Target, a glycosyltransferase family 2 protein from an unclassified Mesorhizobium: MTEASVVICADTLDRWDDLNAAIASVRRQTCPAREIILVVDNDEALLERARREIEGVFVTPNTNVRGLCGGRTTGAGLASAPVVAFLDDDAIADERWLDELLMPYAHPRVLGVGGRLEPLRRKPRPWWFLC

Starting binder, a nanobody (numbered sequentially): QVQLVETGGGLVQPGGSLKLSCAASGSTSNIREMGWYRQAPGKQRELVATMHYNGSSYSEDSVKGRFTISRDNAKNTVYLQMNSLKPEDTAVYYCNAQAGGYRYKNYWGQGTQVTVSS

All structures and binding outcomes below were predicted computationally, and none was measured.

The first candidate combined Y53G in the binder's CDR2 with Y104W in CDR3. Y53 had packed against target L78 and hydrogen-bonded to its backbone, while Y104 had hydrogen-bonded to target E35 and lain against G56, V57 and F58. The variant was predicted to bind worse than the starting design, which remained the baseline. No reliable pose emerged, and neither mutation could be singled out.

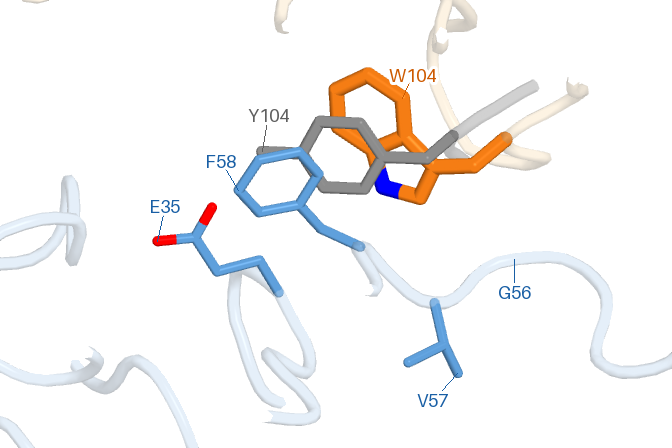
Y104W beside target E35 and G56–F58, with the old side chain gray, the new one orange and target residues blue. Each close-up shows one of several predicted models, with close polar atoms joined by dashes; only those that persist from model to model count as bonds in the text.

The second candidate carried E33P, S57T, Y58L and Y104H. Binder E33 (CDR1) had formed a salt bridge with target R51 and contacted F58 and T60. In CDR2, S57 had grazed target T63, and Y58 had hydrogen-bonded to E44 and packed against P61. Y104 had covered target F58. The modelled interface became much weaker, and the baseline stood. Placement was uncertain, possibly because several contacts were disturbed at once.

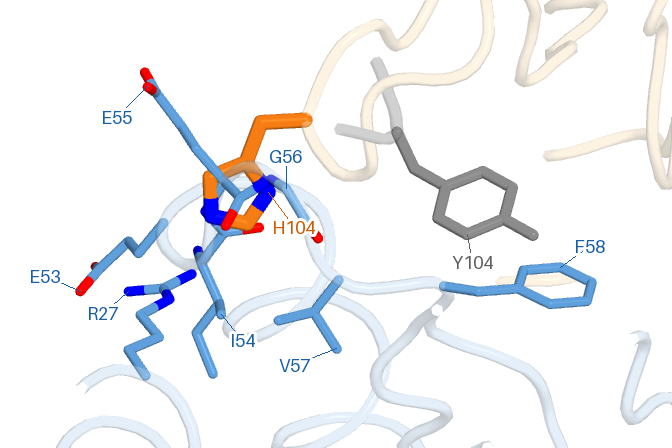
Y104H near target E55–F58, with the variant superposed on the baseline pose.

Next came R32Q and Y58H. Binder R32 (CDR1) had paired with target E35, packed against F58 and hydrogen-bonded to the L78 backbone, while Y58 had touched target E44 and P61. The pair was expected to lower affinity sharply and was dropped. With no dependable pose, the lost charge and the smaller ring both remained possible causes.

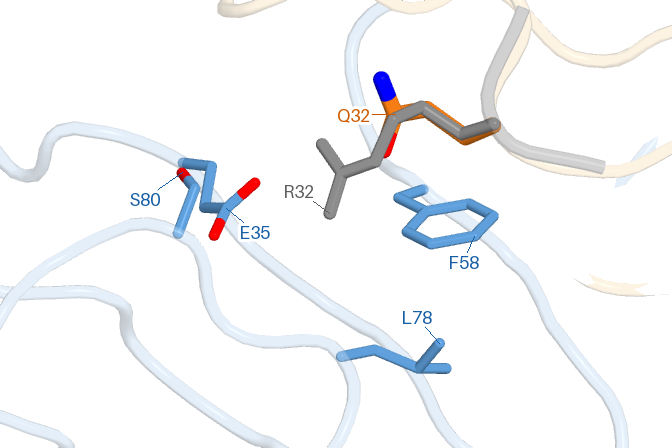
R32Q near target E35, F58 and L78, superposed on the baseline pose.

Y58N and R103T replaced the binder tyrosine on target P61 and a CDR3 arginine that had only brushed target E55 and G56. They left the predicted hold looser, and the baseline was kept. The pose was again unresolved. Every candidate lacking Y58 had lost ground, suggesting that its ring mattered, although it was never mutated alone.

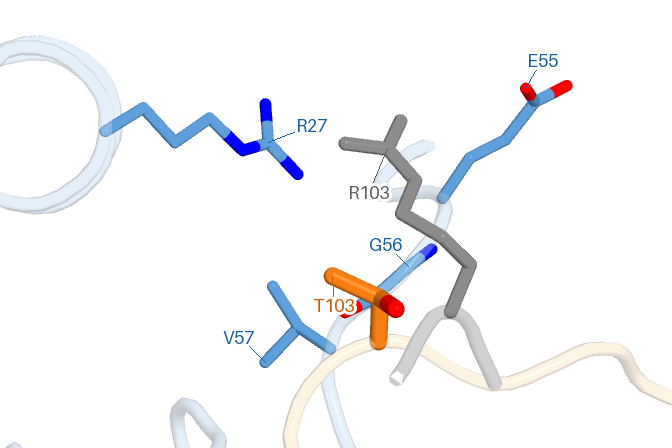
R103T near target E55 and G56, superposed on the baseline pose.

The fifth candidate joined H52L with R103Y. Binder H52 (CDR2) had hydrogen-bonded to target T60 and packed against T63 and L78, while R103 had skimmed target E55 and G56. This variant was predicted to bind better and became the baseline. L52 kept the packing without the hydrogen bond, and Y103 rested on target E55 and G56, hydrogen-bonding to E55. Binder N54 and S56 also settled against target L78 and T63, respectively. Closer packing at either site could have explained the gain.

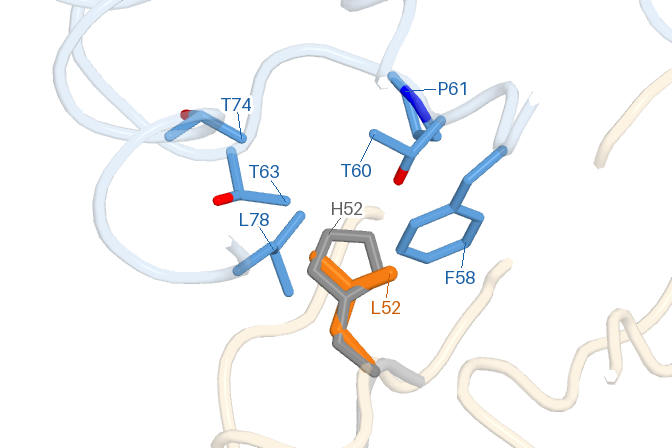
H52L beside target T60, T63 and L78.

E33V and T50N altered the binder glutamate paired with target R51 and a CDR2 threonine lying against target P61. The computed interface became far weaker, and neither mutation was retained. No trustworthy pose was available to separate their effects.

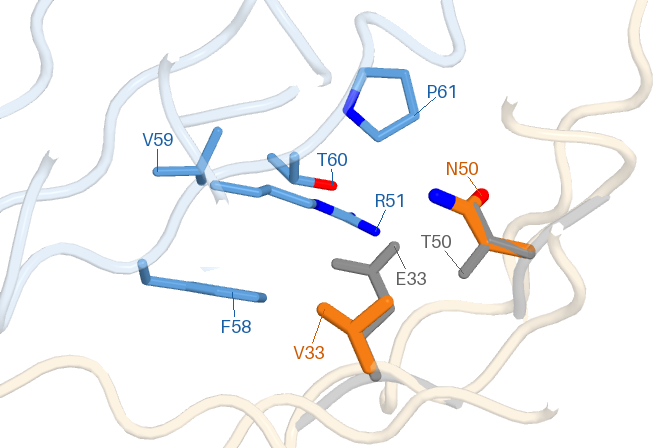
E33V and T50N near target R51, F58 and P61, superposed on the baseline pose.

R32K and N106Q followed. Binder R32 had engaged target E35, F58 and L78, and N106 (CDR3) had hydrogen-bonded to the target R51 backbone. The mutations were expected to raise affinity and were carried forward. K32 kept only the F58 contact in this model, whereas Q106 preserved the hydrogen bond and added packing against R51. Binder framework residues E46 and E60 also no longer lay close to target E44. Glutamine's longer reach or reduced repulsion may have helped.

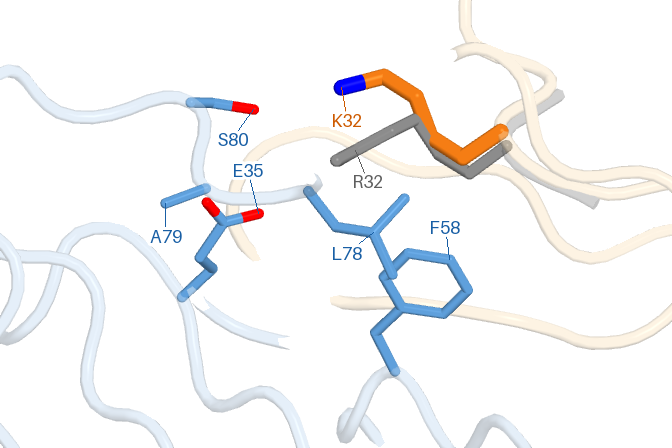
R32K beside target E35, F58 and L78.

The eighth candidate paired T50N with L52I, at binder positions that had rested on target P61 and L78, respectively. The predicted hold was much looser, so the baseline stood. Both new residues kept those contacts, but binder Q106 lost its contacts with target R51. A subtle shift of the binder was possible, though the local contacts did not explain so large a loss.

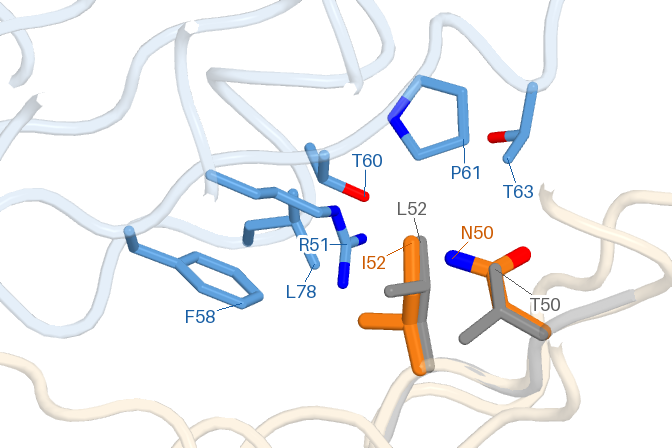
L52I and T50N beside target P61, T63 and L78.

Y53S, S57T, N96H and G101Y were introduced together. Binder Y53 had bound target L78, and S57 had grazed T63. In CDR3, N96 had hydrogen-bonded to target R51, and G101 had scarcely reached R34 and E35. The variant was predicted to bind better and replaced the baseline. Y101 packed against target R34 and hydrogen-bonded to it through the backbone, H96 packed against R51, and S53 and T57 made only slight contact. The new packing plausibly outweighed the losses, which included binder Y37's packing and Q106's hydrogen bond at target R51.

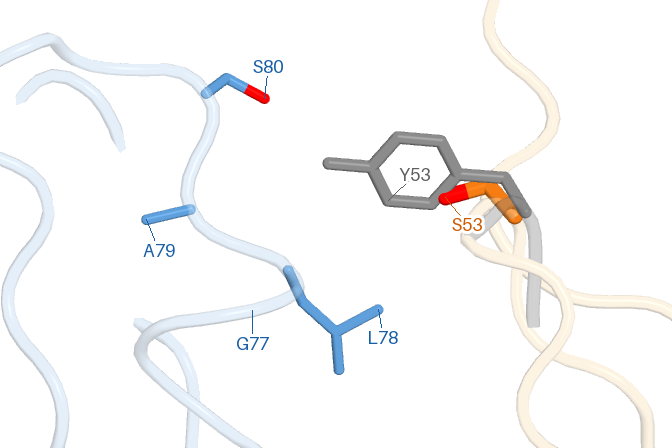
Y53S beside target G77, L78 and S80.

E33S alone removed the binder glutamate that had paired with target R51 and touched F58. The modelled interface became stronger, and the mutation was kept. S33 still contacted target F58, and binder Q106 regained its hydrogen bond to the R51 backbone. The salt bridge was thus dispensable here, and a small polar residue perhaps let neighboring side chains fit better.

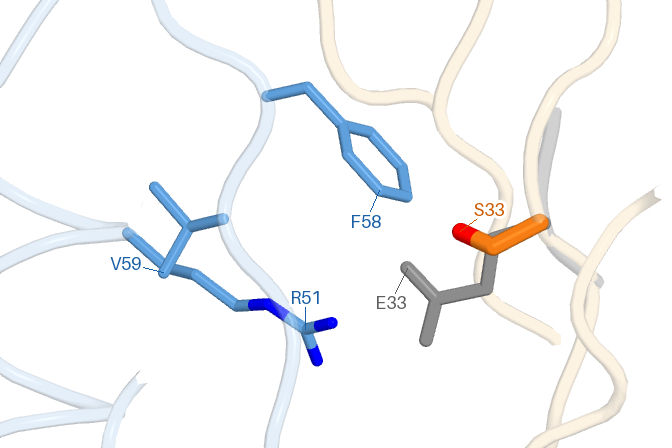
E33S beside target R51 and F58.

Y104R, also alone, replaced the binder tyrosine that had hydrogen-bonded to target E35, paired backbone to backbone with G56 and packed against F58. It was expected to reduce affinity greatly and was discarded. No convincing pose remained. Although arginine could in principle pair with target E35, it apparently could not substitute for the aromatic ring.

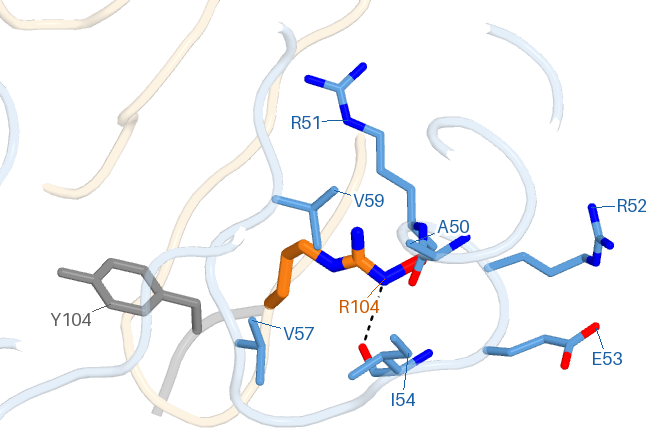
Y104R with target R51, I54, V57 and V59.

The twelfth candidate combined Q98F and Y104W. Binder Q98 (CDR3) had packed against target F58 and hydrogen-bonded to the V59 backbone, while Y104 had contacted target E35, G56 and F58. The predicted hold was about as it had been, and the baseline was retained. F98 packed against target R51, F58 and V59, while W104 covered G56 to F58 and kept the backbone pairing. Broader packing may have offset the lost side-chain hydrogen bonds.

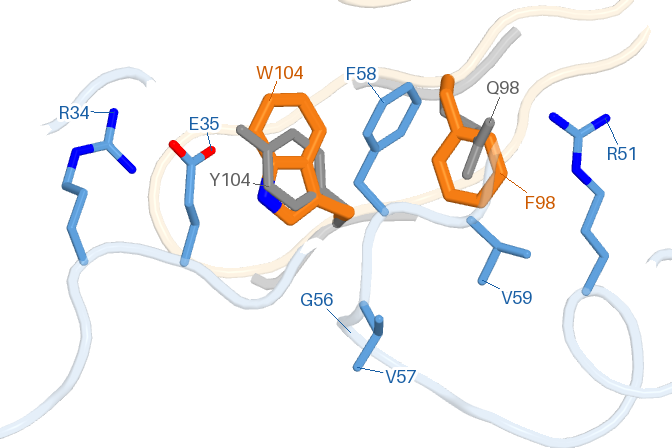
Y104W and Q98F beside target E35, R51 and G56–V59.

T50H and Y104N changed the binder residues resting on target P61 and F58, respectively. The variant was predicted to bind far worse and was set aside. Its pose was uncertain, but the result agreed with the poor showing of other candidates that replaced T50 or lacked a large aromatic at 104.

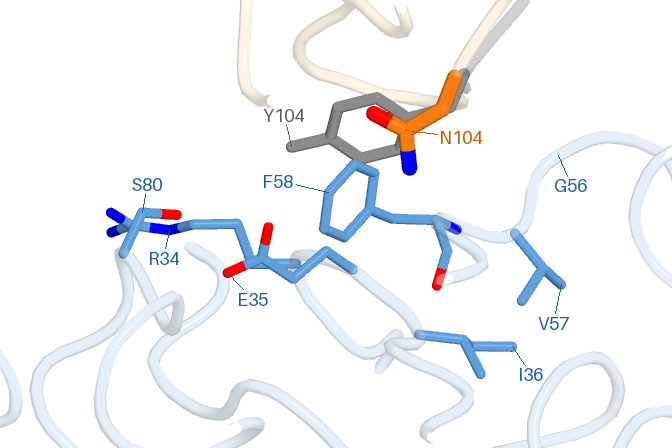
Y104N near target E35, G56 and F58.

S53Y and Q106M came next. Binder S53 had lightly touched target L78, and Q106 had packed against target R51 and hydrogen-bonded to its backbone. The computed interface became weaker, leaving the baseline unchanged. Y53 recovered its contacts with target L78, but binder K32 lost its packing there and L52 left target T63. M106 kept the R51 packing without the hydrogen bond. Either that loss or crowding by the tyrosine might have been responsible.

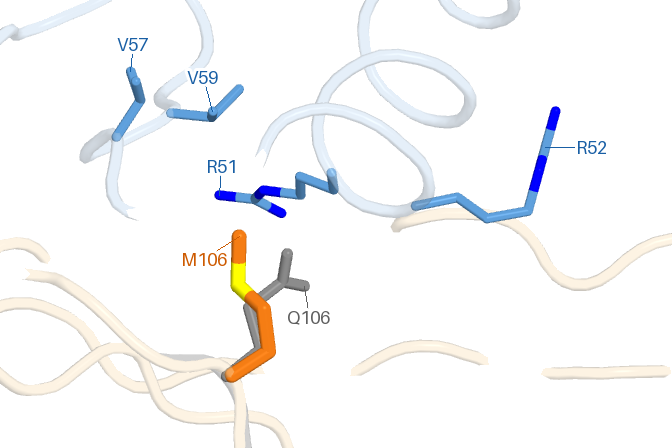
Q106M beside target R51, R52 and V59.

Another candidate carried S56A, Y101G, Y103R and Y104R. Binder S56 (CDR2) had grazed target T63, while the tyrosines had covered target R34, E55 and G56, and F58, respectively. The set was expected to lower affinity sharply and was not adopted. A56 packed against target T63, but G101 and R103 made no stable contact, and R104 touched only G56 and V57. Binder K32 also lost target L78 and S80. Stripping the aromatic rings from CDR3 was the likeliest cause.

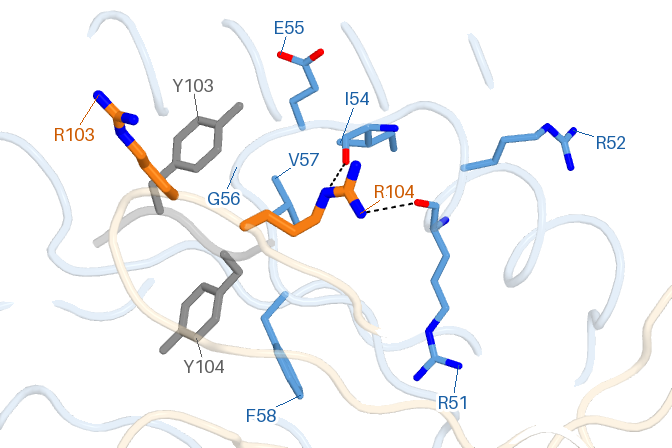
Y104R and Y103R near target E55–F58.

The best design was therefore the baseline established by E33S. It carried R32K, E33S, H52L, Y53S, S57T, N96H, G101Y, R103Y and N106Q, had a confidently modelled interface, and was predicted to bind far better than the start.

Final sequence: QVQLVETGGGLVQPGGSLKLSCAASGSTSNIKSMGWYRQAPGKQRELVATMLSNGSTYSEDSVKGRFTISRDNAKNTVYLQMNSLKPEDTAVYYCHAQAGYYYYKQYWGQGTQVTVSS

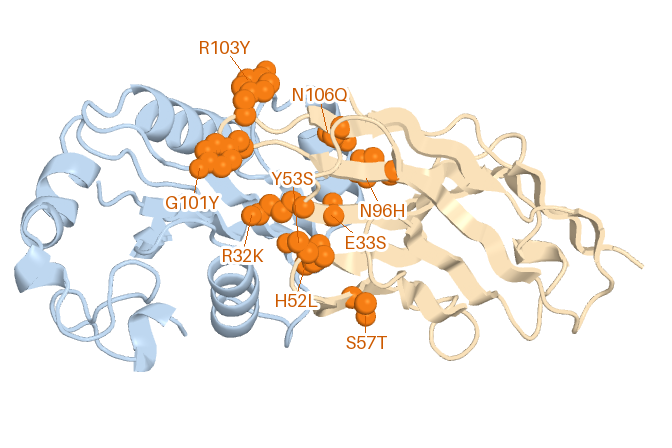
The final complex, with the target pale blue, the binder pale orange and mutated side chains as orange spheres.

Overall, the predictions favored aromatic CDR3 residues against this target: a large ring at binder position 104 over target F58, and tyrosines at 101 and 103 against target R34 and E55–G56. Binder Q98 and Q106 supplied amides for the target backbone at V59 and R51, although Q98F was tolerated alongside Y104W. A small serine was preferred to glutamate at binder position 33. Binder K32 reached target E35, F58, L78 and S80 in the final model, L52 packed against target T63 and L78, and T50 and Y58 rested on target P61. The predictions argued against arginine at 104 and, less directly, against smaller residues there or replacement of T50 or Y58. Apart from E33S and Y104R, these preferences were inferred from combined mutations.